# Fitting a nanobody to a helical patch on a nucleotidyltransferase

How do you cover an oily patch that has charges at its edge? This largely helical site presents a phenylalanine and a leucine alongside arginines and an aspartate. A binder has to shield the hydrocarbon from water while leaving the charged groups with suitable partners.

The target is a polymerase beta nucleotidyltransferase domain-containing protein from Brevundimonas, possibly just one domain of it.

Target sequence: MRRAIALTRLRHLEPTLRGQGVDHLYLFGSVARDEARATSDVDVAFDVRPGASFDAFDQGRICLDLAEALGVSAVDFVERRTFSPRFAREVEPELLRVF

Starting nanobody: QVQLVESGGGLVQAGGTLKLSCAASGSISGLYAMAWYRQAPGKQRELVASIRRDGIINYADSVKGRFTISKDNAENTLYLRMNSLKPEDTAVYYCKAGEVRDGRFYEYWGQGTQVTVSS

Computed backbone of the complex, before any changes:
């Protein structure tokens, strides 16, 4: 998937995602670098709004919604605060803020 | 389609230990996530601990270091080991499971088991 298409589709979801407790959304990985192949997963990171009730089941539902909206078989939907320090150092420079 | 039955609750003195079990009617190895929630009288149901299929575990701050979530895929059972119990842990404890089937997300709840911690 091309980076510009992913950004456009994800931005259209902002009101819905914010209503579900998502505070910030980021694109990373091969799609963010515009190096994705047709079979590449889409890597999406997020922050939860302070005080929001957000759990693993909310995360699972949103993950499926993102895959449908992007027209891909799989999305990697990861909370940014769960990044290991090593992973964060590798990913933070390439994060693209969607909203 | 997944039935969940909790057991192992009861009355225990503060500082005590309990182990809760949640028996599932089918395989749990493919479930997206399983979790324990609790609801004290007059309060909202709150997450206690969760375990995802990919192995990621989360705990509520109030139980970290005291409670341990685990599962046994061969016995299709989720566990919660509760150590150093406090009166504040008194609640009905519920098992929850999430399943992805045919591109849809299904959630299942058990009926709950009472835990009462006396001072």
């Amino acid at each position: 998937m091309r980076r510009a298409i992913a950004l456009t589709r994800l931005r259209h979801l902002e009101p819905t995602l914010r209503g579900q407790g998502v505070d910030h959304l980021y694109l990373f990985g091969s799609v963010a670098r515009d190096e994705a192949r047709a079979t590449s997963d889409v890597d999406v990171a997020f922050d939860v709004r302070p005080g929001a009730s957000f759990d693993a089941f909310d995360q699972g539902r949103i993950c499926l919604d993102l895959a449908e909206a992007l027209g891909v078989s799989a999305v990697d939907f990861v909370e940014r605060r769960t990044f290991s320090p090593r992973f964060a150092r590798e990913v933070e420079p390439e994060l693209l803020r969607v909203f | 389609q997944v039935q969940l039955v909790e057991s192992g609750g009861g009355l225990v003195q503060a500082g005590g230990t309990l182990k809760l079990s949640c028996a599932a009617s089918g395989s749990i190895s493919g479930l997206y996530a399983m979790a324990w929630y609790r609801q004290a009288p007059g309060k909202q149901r709150e997450l206690v601990a969760s375990i995802r299929r990919d192995g990621i575990i989360n705990y509520a701050d109030s139980v970290k270091g005291r409670f341990t979530i685990s599962k046994d895929n061969a016995e299709n059972t989720l566990y919660l080991r509760m150590n150093s119990l406090k009166p504040e842990d008194t609640a009905v404890y519920y098992c929850k499971a999430g399943e992805v089937r045919d591109g849809r997300f299904y959630e299942y709840w058990g009926q709950g088991t009472q835990v009462t911690v006396s001072s």

All structures and outcomes here are computed, and no binding has been measured. Numbering runs sequentially along each chain rather than following an antibody scheme. Each trial edits the parent sequence, meaning the best nanobody so far, and is compared with it. The parent changes only when a variant ranks better.

## The CDR loops along the helix

In trial 1, what does Gly98→Ala + Gly103→Ser + Phe105→Tyr do? The two CDR3 glycines graze target Phe57 and Leu64, respectively, while Phe105 lies across target Phe57, Gly60, Arg61 and Leu64.

Result: The variant ranks worse and has no reliable placement on the target. Replacing glycines may restrict the loop, or the new hydroxyl at 105 may fit poorly.

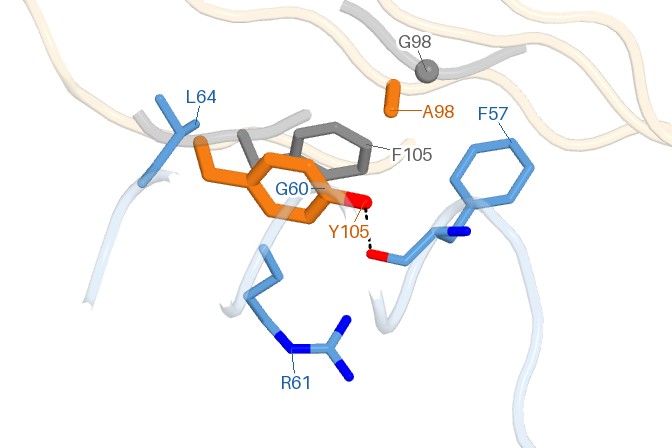
Phe105→Tyr and Gly98→Ala near target Phe57, Gly60, Arg61 and Leu64, with old side chains gray, new ones orange and target residues blue. In every panel, a dashed line is a polar contact in that particular model; the description keeps to bonds found in a majority of the models.

Trial 2 asks how Leu31→Phe + Arg52→Met + Arg53→Ile fares. Of these, only Arg52 in CDR2 has steady contacts: it rests against target Ala56 and hydrogen-bonds to Gln59.

Result: A predicted loss, with the binding pose uncertain. Methionine cannot donate arginine's hydrogen bond, a plausible cost, though the other edits may contribute.

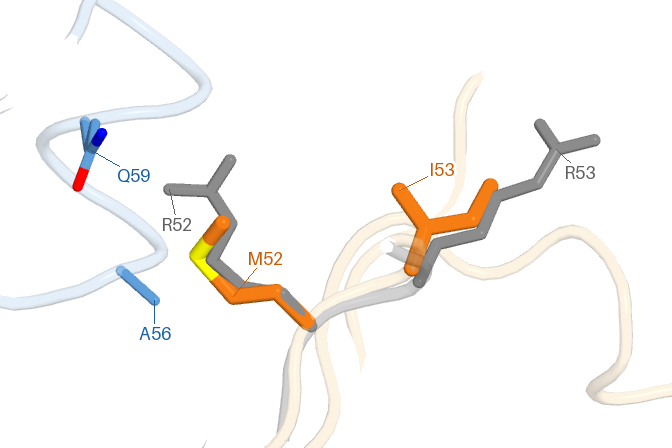
Arg52→Met and Arg53→Ile overlaid on the parent's pose, by target Ala56 and Gln59.

## CDR1 and its neighbours

What happens with Ala35→Leu in trial 3? This CDR1 methyl group sits against the ring of target Phe57.

Result: It is expected to be a weaker binder, and no convincing complex emerges. Leucine is just as nonpolar, so size is the likely problem: it may fill space the ring needs.

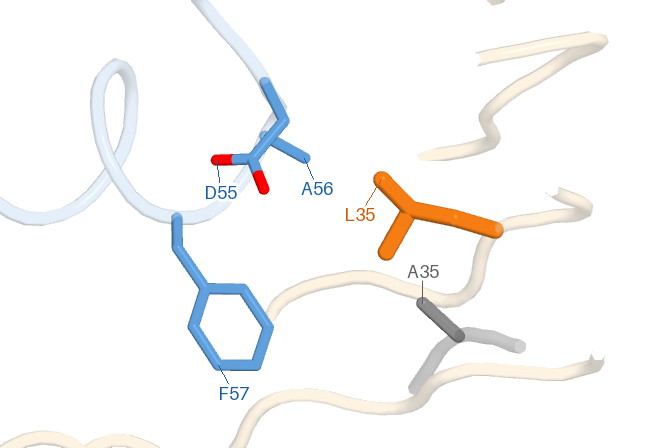
Ala35→Leu beside target Asp55, Ala56 and Phe57.

Where does Tyr32→Asn + Ala33→Phe + Ser50→Val lead in trial 4? In CDR1, Tyr32 covers target Gly60 and Ala33 meets Phe57, while Ser50 in CDR2 brushes target Ala56.

Result: This combination ranks worse, and its position is unresolved. Removing a ring at 32 may uncover the helix, while adding one at 33 may crowd target Phe57.

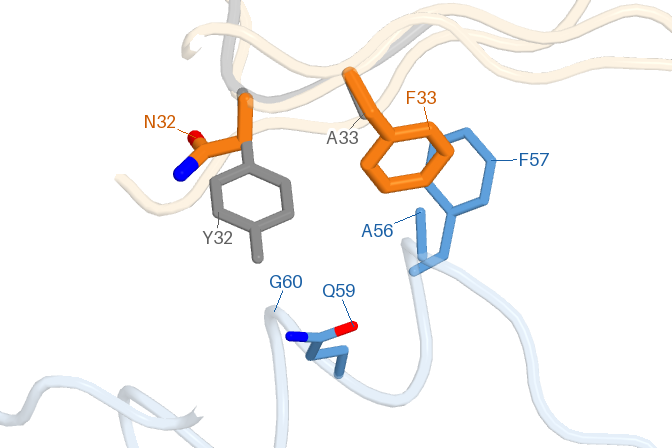
Tyr32→Asn and Ala33→Phe overlaid on the parent's pose, with target Ala56, Phe57, Gln59 and Gly60.

Trial 5 poses the question of Tyr32→Trp alone. The tyrosine lies over target Gly60, where the absence of a side chain leaves the helix backbone exposed.

Result: A predicted gain, and Trp32 enters the parent sequence. It keeps the Gly60 contact and adds a hydrogen bond to the backbone of target Ala56. The indole probably suits this spot because it combines a broad, flat face with an NH donor.

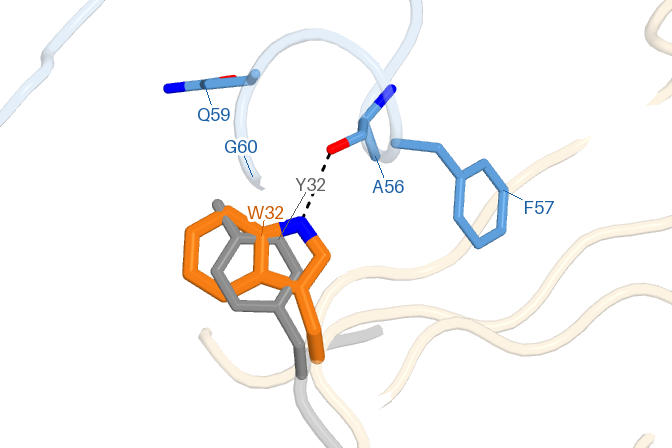
Tyr32→Trp among target Ala56, Phe57, Gln59 and Gly60.

How does Ala35→His + Lys96→Arg perform in trial 6? Both old residues touch target Phe57, and Lys96, in CDR3, is also near the like charge of target Arg61.

Result: The variant ranks far worse, without a dependable pose. Both replacements are bulkier, so crowding around the ring is plausible, in line with Ala35→Leu.

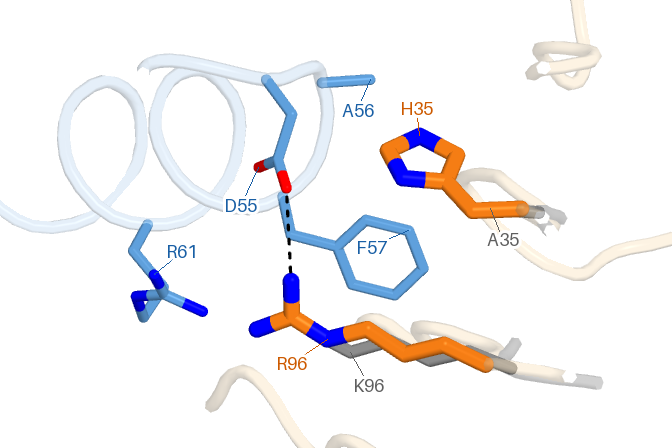
Ala35→His and Lys96→Arg near target Asp55, Ala56, Phe57 and Arg61.

## The polar rim and CDR3

For trial 7, what comes of Arg52→Gly + Phe105→Asn? Arg52 engages target Ala56 and Gln59, and Phe105 spans the surface from target Phe57 to Leu64.

Result: The predicted loss is large, and the nanobody cannot be placed with confidence. Deleting a hydrogen-bonding side chain and making a nonpolar contact polar could each do harm.

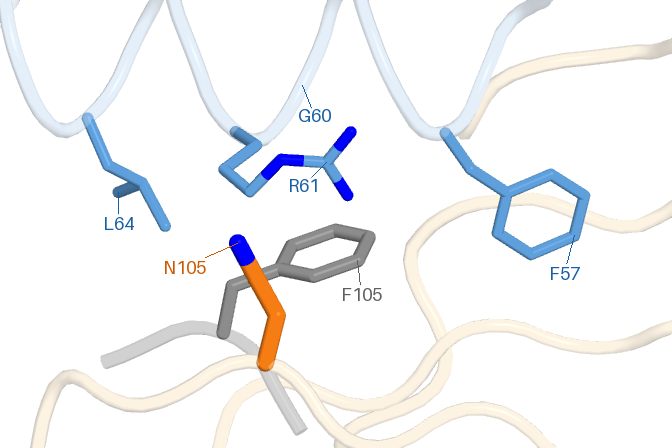
Phe105→Asn against target Phe57, Gly60, Arg61 and Leu64.

What about Arg52→Gln + Glu107→Arg in trial 8? Arg52 donates its hydrogen bond to target Gln59, while Glu107 in CDR3 forms a salt bridge with target Arg61.

Result: A weaker binder is expected, and the docking is uncertain. The charge reversal likely turns attraction to Arg61 into repulsion, and the shorter glutamine may not reach Gln59.

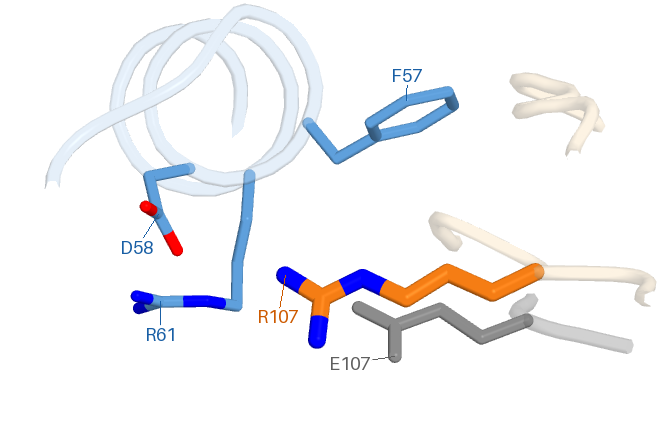
Glu107→Arg beside target Phe57, Asp58 and Arg61.

Trial 9 asks what Gly98→Asn + Phe105→Leu does. Gly98 makes glancing contact with target Phe57, while Phe105 covers target Phe57, Gly60, Arg61 and Leu64.

Result: It ranks far worse, with no trustworthy arrangement of the two chains. Leucine preserves the nonpolar character of 105, so suspicion falls on a side chain intruding at 98, though neither edit is isolated.

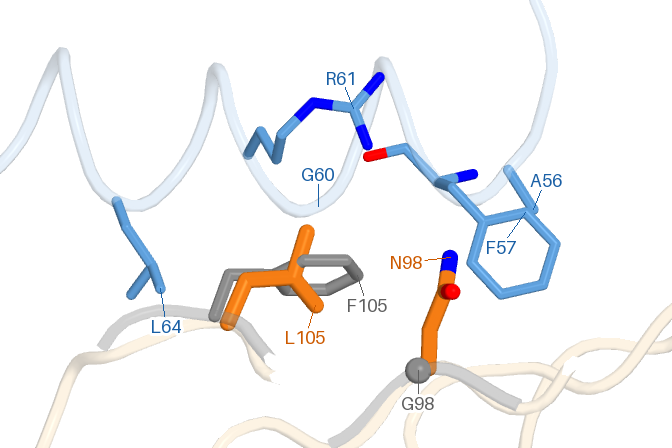
Phe105→Leu and Gly98→Asn overlaid on the parent's pose, with target Ala56, Phe57, Gly60, Arg61 and Leu64.

## CDR3 between target Phe57 and Leu64

What is the effect of Ala97→Tyr in trial 10? The alanine only skims target Phe57.

Result: The ranking is essentially unchanged, so the parent stays. Tyr97 makes the same marginal contact, suggesting that its side chain points away from the interface.

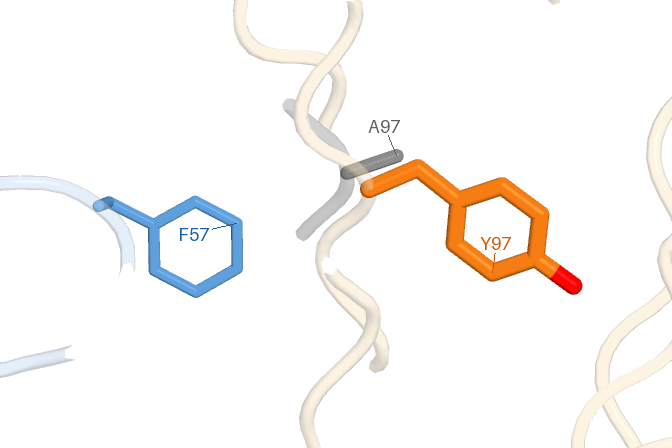
Ala97→Tyr near target Phe57.

And next door, what does Lys96→Ile do in trial 11? The lysine presses against target Phe57 while sitting close to the positive target Arg61.

Result: A large predicted loss, with no well-defined pose, even though a like charge is gone. Lysine's slim, flexible chain may fit beside the ring in a way that branched isoleucine and bulkier arginine cannot. Its charge could also interact favorably with the ring's face.

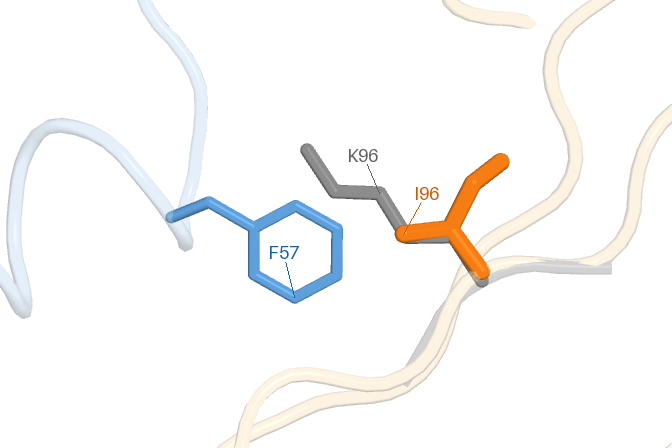
Lys96→Ile next to target Phe57.

How does trial 12, Lys96→Trp + Gly103→Ile, turn out? Lys96 flanks target Phe57 near Arg61, and Gly103 lightly touches target Leu64.

Result: This is expected to be a much weaker binder, and its placement is unreliable. Tryptophan may be too large for the lysine's slot, although losing the glycine could also distort the loop.

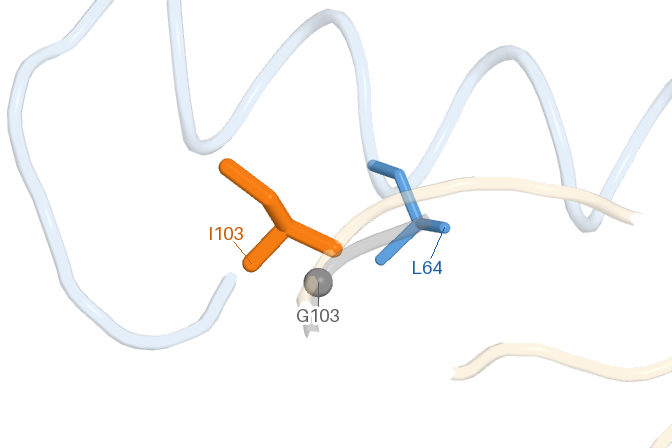
Gly103→Ile overlaid on the parent's pose, by target Leu64.

Trial 13 raises the question of Val100→Ser. The valine makes a nonpolar contact with target Leu64.

Result: There is no appreciable predicted gain or loss, and Val100 is retained. Serine only just reaches Leu64, so this contact probably contributes little.

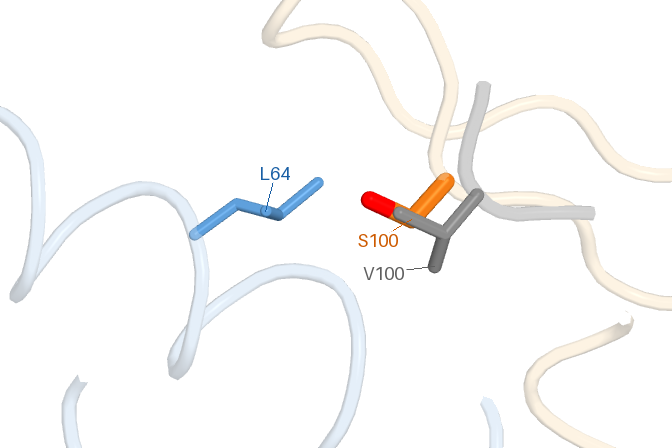
Val100→Ser opposite target Leu64.

## CDR2 and CDR3 across the site

In trial 14, what follows from Asn58→Asp + Phe105→Leu? Asn58 in CDR2 has no consistent target partner, while Phe105 touches target Phe57, Gly60, Arg61 and Leu64.

Result: The pair ranks better, and both edits are carried forward. Binder Asp58 forms a salt bridge with target Arg81. Leu105 gives up Leu64 but keeps the other contacts, and binder Glu107 now also meets target Phe57.

The new charge pair and the repacking could both help. Since Leu105 is accommodated here, Gly98→Asn looks the likelier cause of the loss in trial 9.

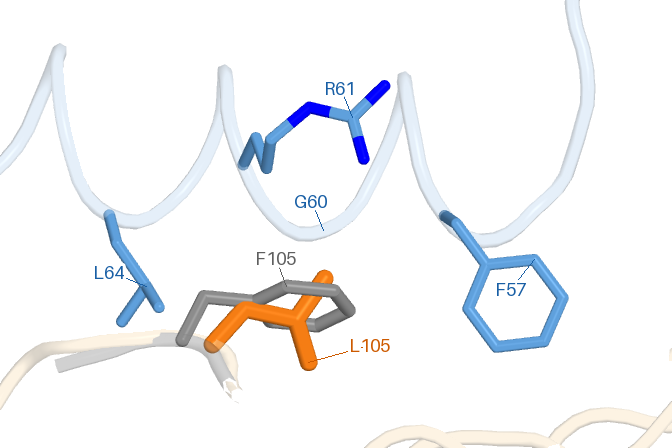
Phe105→Leu with target Phe57, Gly60, Arg61 and Leu64.

What does trial 15 show for Arg52→Glu + Leu105→Arg? Arg52 contacts target Ala56 and Gln59, and Leu105 nestles against target Phe57, Gly60 and Arg61.

Result: The predicted loss is large, and no clear binding mode remains. Glutamate cannot donate the hydrogen bond, and arginine at 105 would probably bring a positive charge up against target Arg61.

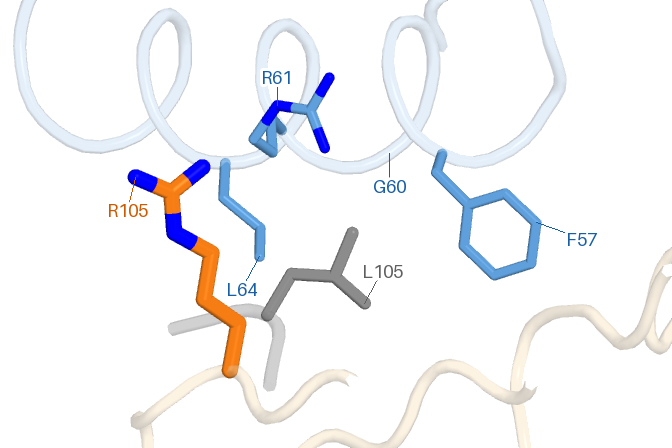
Leu105→Arg overlaid on the parent's pose, near target Phe57, Gly60, Arg61 and Leu64.

How does Ala33→Tyr + Gly98→Val fare in trial 16? Ala33 sits against target Phe57, which Gly98 grazes.

Result: The variant ranks far worse and lacks a credible pose. Both edits add bulk around the same ring. That fits the earlier losses involving 33 and 98, although neither position has been changed alone.

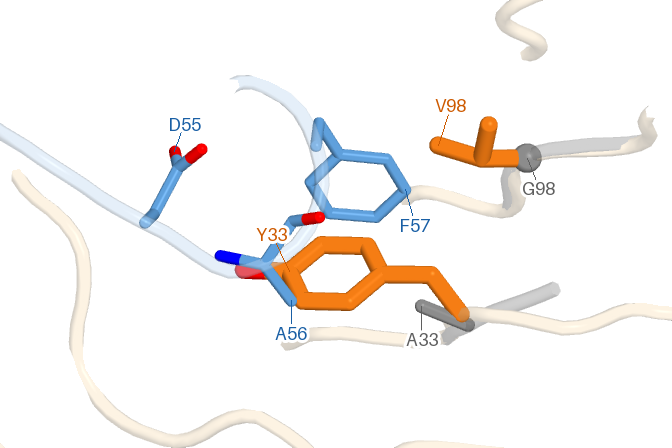
Ala33→Tyr and Gly98→Val overlaid on the parent's pose, around target Asp55, Ala56 and Phe57.

Trial 17 asks about Gly103→Pro + Leu105→Tyr + Glu107→Leu. Gly103 brushes target Leu64, Leu105 covers target Phe57, Gly60 and Arg61, and Glu107 both touches Phe57 and pairs with Arg61.

Result: A much weaker binder is expected, with its orientation in doubt. Leucine cannot make the salt bridge, proline may reshape the loop, and tyrosine may crowd its neighbours. Their shares cannot be separated.

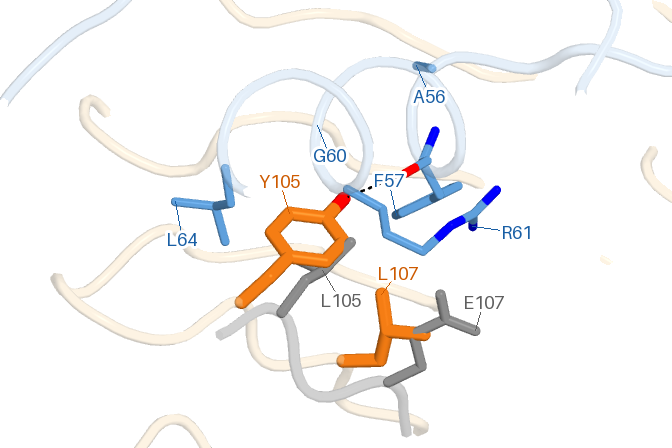
Leu105→Tyr and Glu107→Leu by target Ala56, Phe57, Gly60, Arg61 and Leu64.

What happens with Arg52→Lys + Ala97→Val + Glu99→Leu in trial 18? Arg52 rests on target Ala56 and hydrogen-bonds to Gln59. In CDR3, Ala97 skims target Phe57 and Glu99 has no steady partner.

Result: A predicted gain, and all three edits join the parent sequence. Lys52 keeps both of arginine's interactions, plausibly because it too is a long, positive donor. Val97 remains marginal and Leu99 finds no lasting contact, so the contacts do not explain the gain.

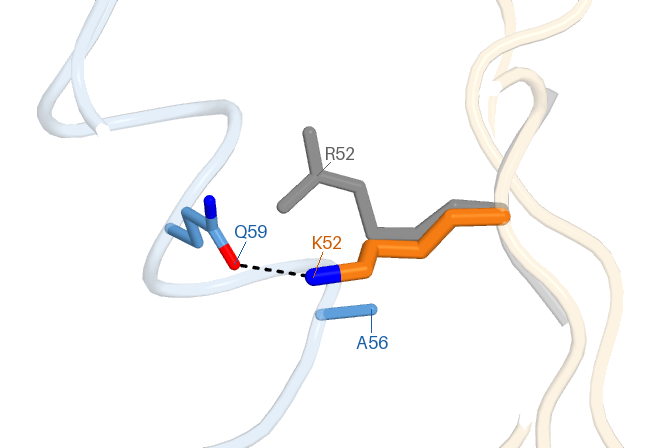
Arg52→Lys beside target Ala56 and Gln59.

In trial 19, what does Asp58→Ala + Leu105→Tyr do? Binder Asp58 is paired with target Arg81, and Leu105 lies against target Phe57, Gly60 and Arg61.

Result: It ranks far worse. Ala58 has no steady contact, and although Tyr105 extends to target Leu64, binder Glu107 loses its contact with target Phe57. The missing salt bridge, the altered packing or both probably outweigh the extra reach.

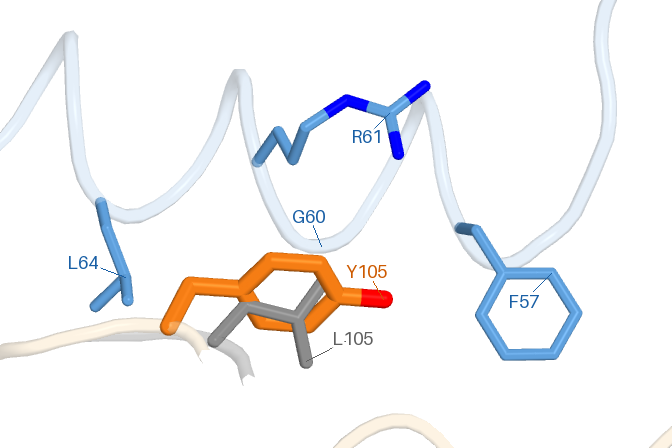
Leu105→Tyr across target Phe57, Gly60, Arg61 and Leu64.

## What this target wants

The best design comes from trial 18 and carries Tyr32→Trp + Arg52→Lys + Asn58→Asp + Ala97→Val + Glu99→Leu + Phe105→Leu. It ranks far better than the start, and its predicted interface is moderately confident.

Final nanobody: QVQLVESGGGLVQAGGTLKLSCAASGSISGLWAMAWYRQAPGKQRELVASIKRDGIIDYADSVKGRFTISKDNAENTLYLRMNSLKPEDTAVYYCKVGLVRDGRLYEYWGQGTQVTVSS

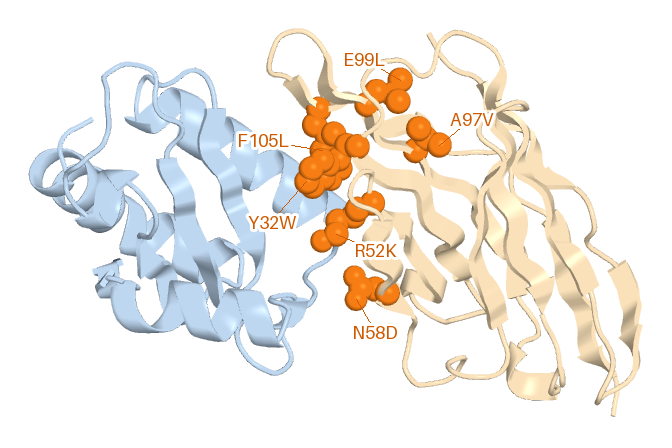
The whole final complex, with the target pale blue, the binder pale orange and side chains that differ from the start as orange spheres.

The predictions favor a close fit around target Phe57, with small binder residues at Ala33, Ala35 and Gly98, and longer ones at Lys96 and Leu105. Framework Tyr37 also touches the ring and hydrogen-bonds to target Asp55, though it is never varied. Over target Gly60, they favor Trp32, a broad aromatic that can donate a hydrogen bond to the backbone.

At the rim, they favor a long, positive donor at binder position 52 for target Gln59, and acids at 58 and 107 for target Arg81 and Arg61. Those preferences rest on combined edits, so they are less certain. Binder position 97 tolerates larger side chains, and the contact from 100 to target Leu64 appears dispensable.

The predictions argue against bulk at binder positions 33, 35 and 98, replacing Lys96, polar side chains at 105, and new positive charges facing target Arg61. Gly103 is also safer left alone, since every variant that replaces it ranks worse, albeit always alongside other edits.